Biochemist: The target is a HIRAN domain-containing protein from Scleractinia, possibly just one domain of it: MASPQIGRVESKEYYSWMRGHHAYKDIFKPVIGTTLTLQREPENAKDPHAVAIVEDTGRIVGHIPLALSRIVSSFLKRANHKATAEICGKRINRGSGLGLELPVIYKIYGERKYLNRLDELIHGSETAKRALREKDEGILIDGQKKRKSTKRDKDSLKKQKK

The starting design is an 82-residue minibinder: SQEELEEEIRLLFNLVDLQLETIADYAEEIRELVRLMKRGDPGSEEFEEYAARARFAARNIRDSAADIDILLDSAEAVRRRM

The two are predicted to dock like this:
Amino acid sequence: MASPQIGRVESKEYYSWMRGHHAYKDIFKPVIGTTLTLQREPENAKDPHAVAIVEDTGRIVGHIPLALSRIVSSFLKRANHKATAEICGKRINRGSGLGLELPVIYKIYGERKYLNRLDELIHGSETAKRALREKDEGILIDGQKKRKSTKRDKDSLKKQKK
Amino acid sequence: SQEELEEEIRLLFNLVDLQLETIADYAEEIRELVRLMKRGDPGSEEFEEYAARARFAARNIRDSAADIDILLDSAEAVRRRM
């Protein structure tokens, strides 16, 4: 049996939310399907484990949920590890007290050993699990019609609490 | 609640463990890079690349060790609330 090789990069996806978007709403207009990059903020005096979500220009447009931040920040310290966020829907207020949030898919890249540890940490924490969403949660289906020539955002937001 | 504090401590210690694994892996990378530098031509592009990678790994070890200090401070603070 071959041992896993150090340095081989794999990925894992998590359905979740982007926070803090209300603070950036005048400068960031989310487009469904857009992929953004996760970037650690170790110089953030309020939270050295904060993980920002940034555009290709470097502009911060949001943050990952606090419950996931320490786990993901620790994971991203390794040089060949990275993560992205794909926007899945429009801003919604879940009534959770967290303000407006965007449904996203986080794709986490790294070595299998570390991805397994990250997954164990997430699923071993009740607060981290509450930051995850079901695949369809927070995503409005505006009619069940096949998409036509419009490949832009979905315009319907459904204010369903989680 | 007491259960929430217990979960917080477990997470903090598991994060320390993750940082230790990161440090150990970078230390092994530095060891291998140094072996290659000892055998290589000091003026070569490979030597300079190995040195840059070793310095980057060393910097990340420093950052991970500093994070362990922060995580341990947090764990002590949580324990005092229990």

Where do they meet?

Structural biologist: The binder's first helix lies along a largely helical, positively charged surface, meeting target R70, I71, S74, K77, R78, Y114, R117 and L121. Its second helix reaches target H49, K77 and A79. All structures and binding effects here are computed, not measured.

Biochemist: The first round is T22->P. Binder T22, in the first helix, hydrogen-bonds through backbone to target Y114. Does the edit strengthen predicted binding?

Structural biologist: No, it gets far weaker, and the binder's placement becomes uncertain. Proline lacks a backbone amide hydrogen and probably distorts the main binding helix.

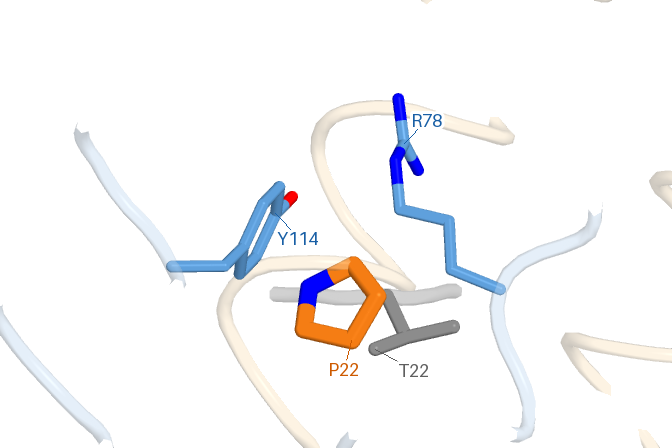
T22->P near target R78 and Y114, with the old side chain gray, the new one orange and target residues blue. Each close-up shows one of several predicted models, with close polar atoms joined by dashes; the discussion ignores those that don't recur across predictions.

Biochemist: Binder E21 contacts target Y114 and forms a salt bridge with R117. True or false: E21->S would outperform the best design so far.

Structural biologist: False, they roughly tie in the predictions. Serine keeps the Y114 contacts but loses the bridge. Binder N14 gains a hydrogen bond to R117, perhaps compensating.

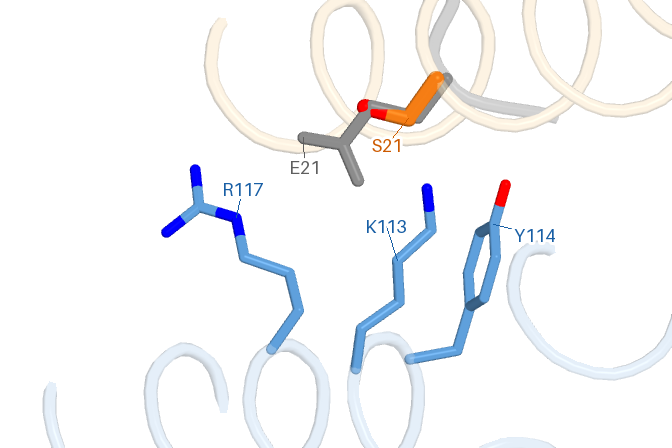
E21->S beside target K113, Y114 and R117.

Biochemist: Next come L12->N, Q19->N and S64->A together. Binder L12 grazes target R70, Q19 hydrogen-bonds to S74 and leans on K77, and S64, in the second helix, brushes K77. How is recognition affected?

Structural biologist: Predicted recognition improves greatly, and all three carry forward. N12 hydrogen-bonds to R70, N19 keeps the S74 bond, and A64 nestles against K77. Binder T22 and D25 gain a hydrogen bond and a salt bridge, respectively, with target R78. Better polar pairing may explain the gain, but no single edit can take the credit.

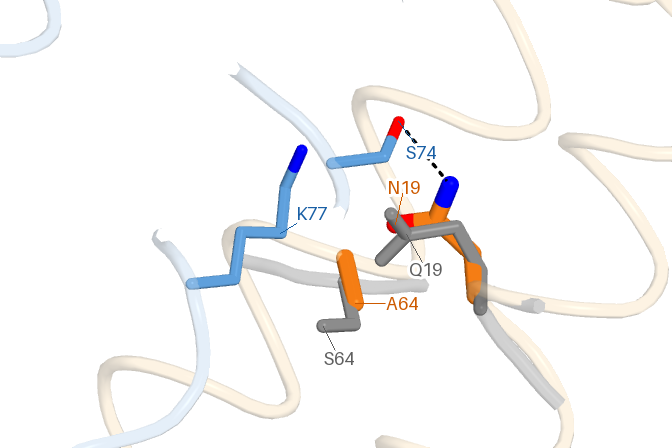
Q19->N and S64->A with target S74 and K77.

Biochemist: Binder I70, in the second helix, rests against target loop residues P48 and H49. Is I70->R an upgrade?

Structural biologist: No, a large predicted downgrade. Arginine keeps P48 but loses H49, and binder T22 and D25 let go of target R78. A long cation probably suits this basic surface less than a compact hydrophobe.

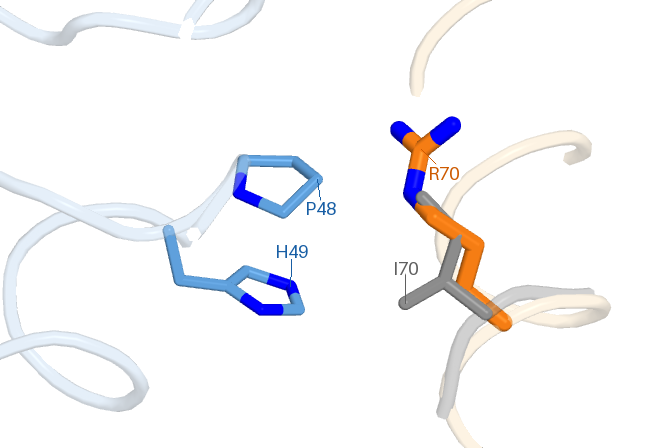
I70->R beside target P48 and H49.

Biochemist: Now L18->F, E32->V and R39->K, all in the first helix. Binder L18 lies against target S74 and Y114, E32 touches P4, and R39 has no lasting contact. Claim: this variant beats the best design so far. Agree?

Structural biologist: Disagree; it's predicted to bind worse. F18 additionally reaches target F75 and R117, while V32 and K39 hold nothing. Hydrogen bonds to target S74, K77 and R78 disappear. The ring may crowd its neighbours, though the three edits can't be separated.

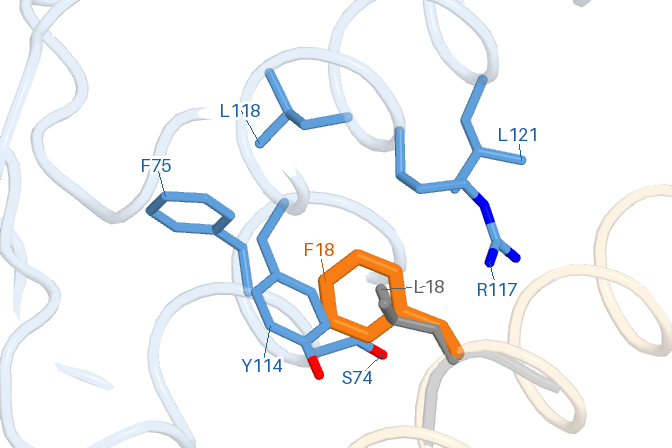
L18->F among target S74, F75, Y114, R117, L118 and L121.

Biochemist: Binder D17, in the first helix, only skims target R117. Does D17->R strengthen binding?

Structural biologist: No, predicted binding is much weaker. The arginine finds no partner, and binder N19 and T22 lose their hydrogen bonds to target S74 and R78. Replacing a negative charge with a positive one near R117 plausibly causes repulsion.

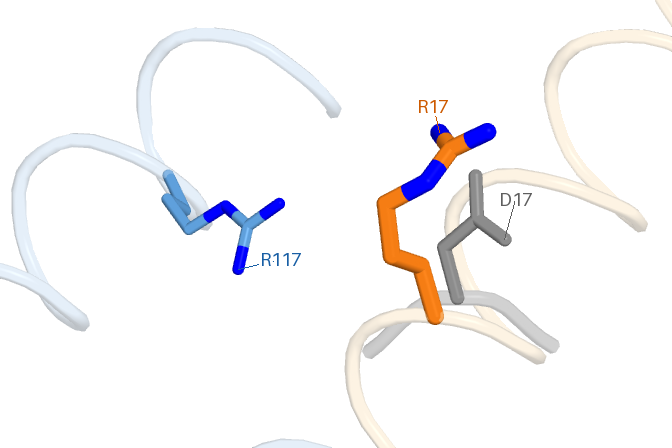
D17->R near target R117.

Biochemist: Back to binder E32, which touches target P4. True or false: E32->A alone would outperform the best design so far.

Structural biologist: False, it's expected to underperform. Alanine hardly reaches P4, the same S74 and R78 hydrogen bonds vanish, and binder D25 ends up near the like-charged target E111. Glutamate's reach or charge may help position the helix, so E32->V could have contributed to the earlier loss.

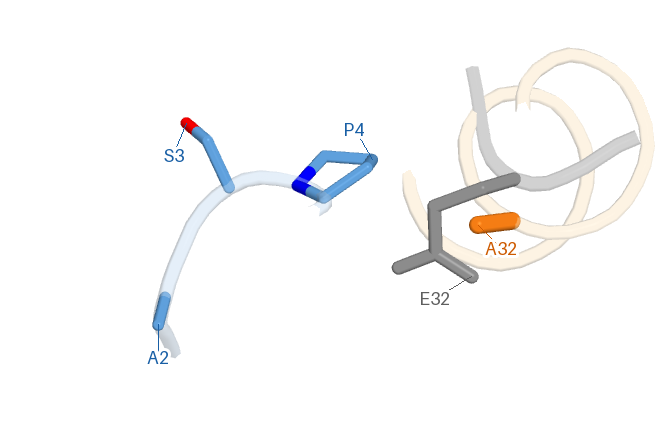
E32->A near target A2, S3 and P4.

Biochemist: Binder R10, early in the first helix, makes no persistent contact with the target. What does R10->F do to recognition?

Structural biologist: Recognition suffers in the prediction. Phenylalanine finds no partner either, and binder L11 loses touch with target R70. The contacts don't really explain this one.

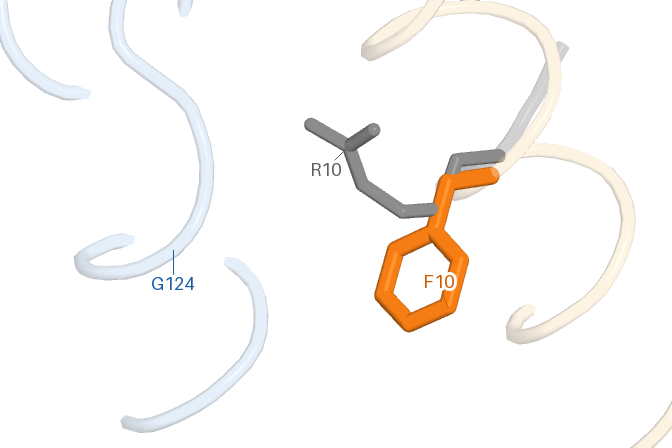
R10->F near target G124.

Biochemist: Binder D25 sits against target R78, forms a salt bridge with it and hydrogen-bonds to Y114. Is D25->E an upgrade?

Structural biologist: No, a steep computed downgrade. Glutamate keeps both polar links but comes close to target E111, while binder N19 and T22 lose their bonds to S74 and R78. The extra methylene seems to bring like charges together and nudge the helix out of place.

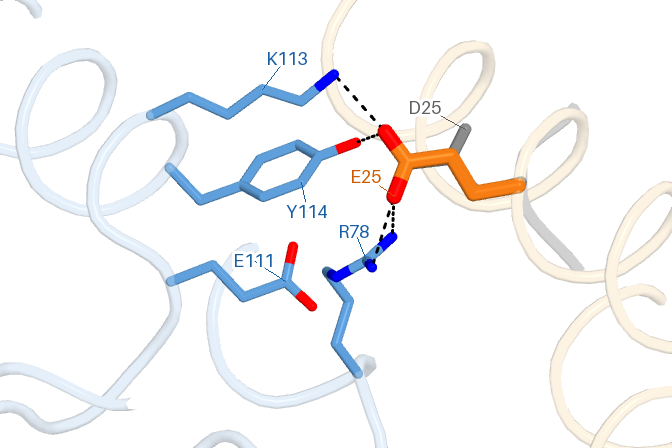
D25->E with target R78, E111, K113 and Y114.

Biochemist: Binder L71, in the second helix, touches target H49. Claim: L71->F makes a better binder. Agree or disagree?

Structural biologist: Agree, it's predicted to bind better, and F71 stays. The ring contacts both H49 and target R70. An aromatic face suits histidine and arginine, which may outweigh the packing lost at binder L11, D67 and I70.

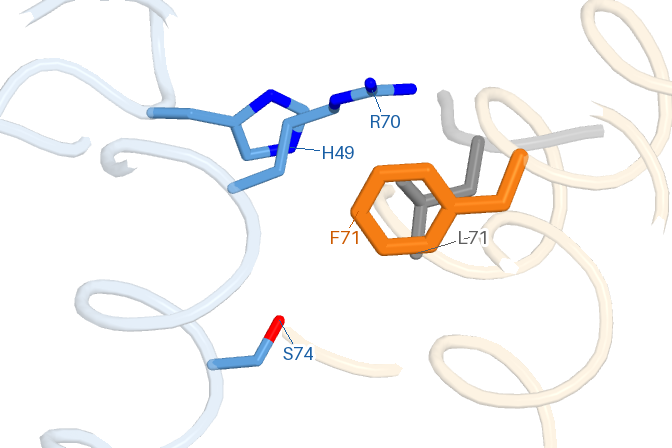
L71->F with target H49, R70 and S74.

Biochemist: Binder L15, in the first helix, fits against target R70 and I71. Does L15->I strengthen binding?

Structural biologist: No, modelled binding drops sharply. Isoleucine loses I71, and binder N12 loses its hydrogen bond to R70. Branching closer to the backbone probably denies it leucine's reach into this hydrophobic patch.

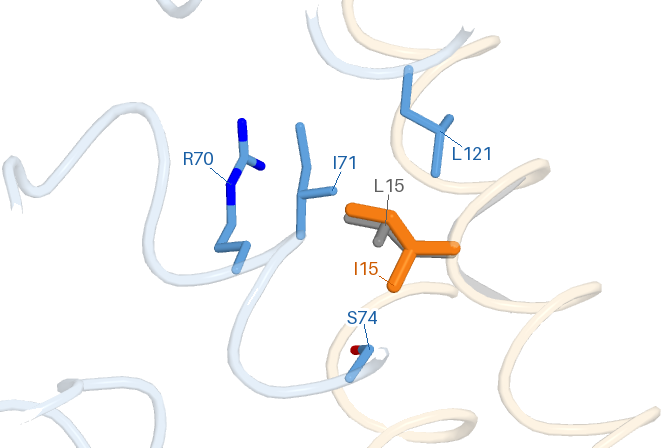
L15->I among target R70, I71, S74 and L121.

Biochemist: Now E8->T, L18->I and F71->V. Binder E8 forms a salt bridge with target R70, L18 meets S74 and Y114, and F71 covers H49 and R70. True or false: this variant would outperform the best design so far.

Structural biologist: False, it's predicted to fall far behind. T8 and V71 lose hold of the target, I18 trades its partners for R117, and binder N19 loses its bonds to S74 and K77. Stripping partners from R70 looks costly, but the blame can't be apportioned.

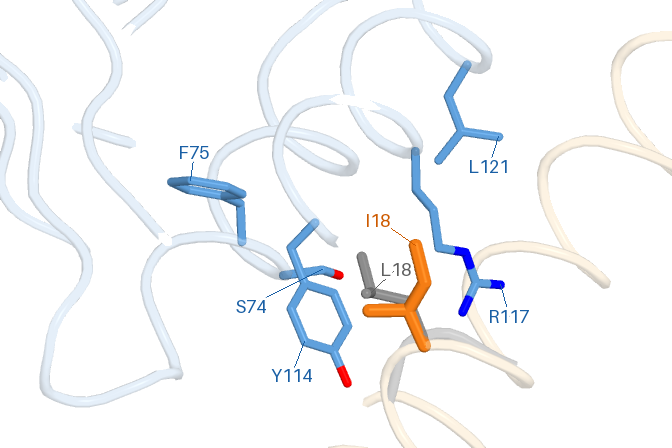
L18->I among target S74, F75, Y114, R117 and L121.

Biochemist: Binder N14, in the first helix, lies against target L121. Could you help me understand how N14->I affects recognition?

Structural biologist: Predicted recognition suffers, although a hydrophobe beside leucine sounds attractive. I14 still touches L121 and gains no partner. Binder E7 shifts a little around target S125 and E126, but the contacts offer no clear cause.

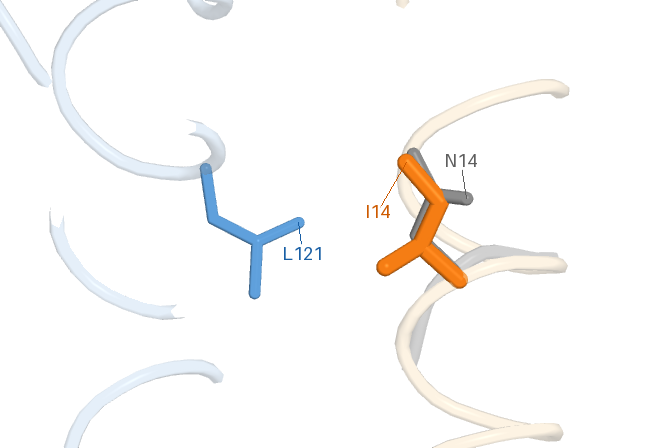
N14->I beside target L121.

Biochemist: Binder N60, in the second helix, has only glancing contact with target R40 and K77. Is N60->I an upgrade?

Structural biologist: Yes, a predicted upgrade, and it's kept. I60 merely brushes K77, and binder Y26 loses its hydrogen bond to that residue's backbone, so contacts don't explain the gain. Isoleucine may stabilise the helix better than asparagine.

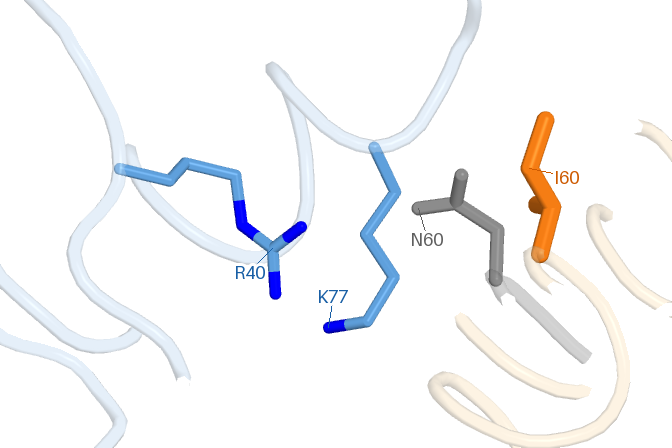
N60->I near target R40 and K77.

Biochemist: Binder E21 still hydrogen-bonds to target Y114, rests against it and pairs with R117. Claim: E21->A beats the best design so far. Agree?

Structural biologist: Disagree; it's about equal in the predictions, so E21 remains. Alanine still touches Y114, and binder D17 takes over the salt bridge to R117. As with serine, a neighbour appears to cover for the missing glutamate.

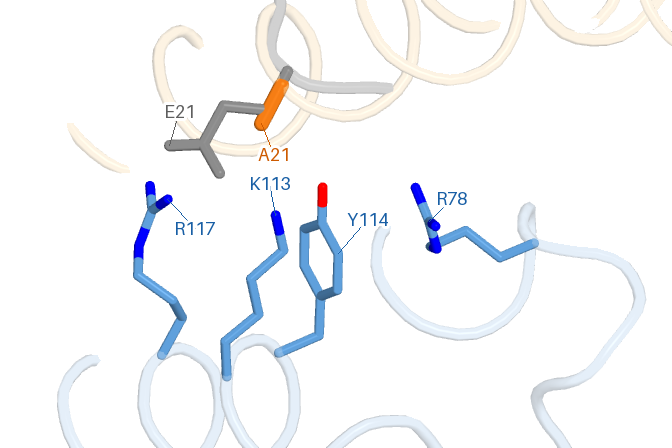
E21->A with target R78, K113, Y114 and R117.

Biochemist: Which design comes out best overall?

Structural biologist: The one carrying L12->N, Q19->N, N60->I, S64->A and L71->F. It's predicted to bind far better than the start, with a confidently modelled interface: SQEELEEEIRLNFNLVDLNLETIADYAEEIRELVRLMKRGDPGSEEFEEYAARARFAARIIRDAAADIDIFLDSAEAVRRRM

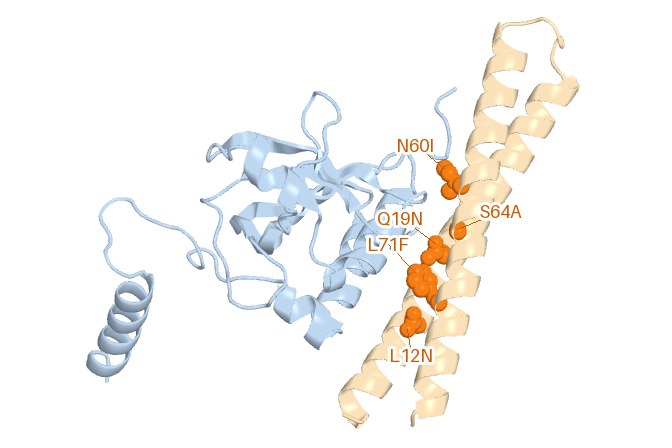
The final complex, with the target pale blue, the binder pale orange and side chains changed from the start as orange spheres.

Biochemist: So what does this target want from a binder?

Structural biologist: The predictions favor an unbroken first helix whose leucines, L11, L15 and L18, cover target I71, L121 and Y114. Polar residues surround them: binder E8 and N12 for target R70, N19 for S74 and K77, and T22 and the short D25 for R78. On the second helix, they favor acidic D63 and D67 by target R40 and K77, small A64 against K77, hydrophobic I70 and aromatic F71 at H49, and isoleucine at 60. Several of these preferences rest only on contacts or grouped edits.

Binder position 21 tolerates small residues, while R10, N14 and E32 fare better than the replacements tried. The predictions argue against proline at 22, arginine at 17 or 70, isoleucine at 15, and a longer acid at 25, near target E111.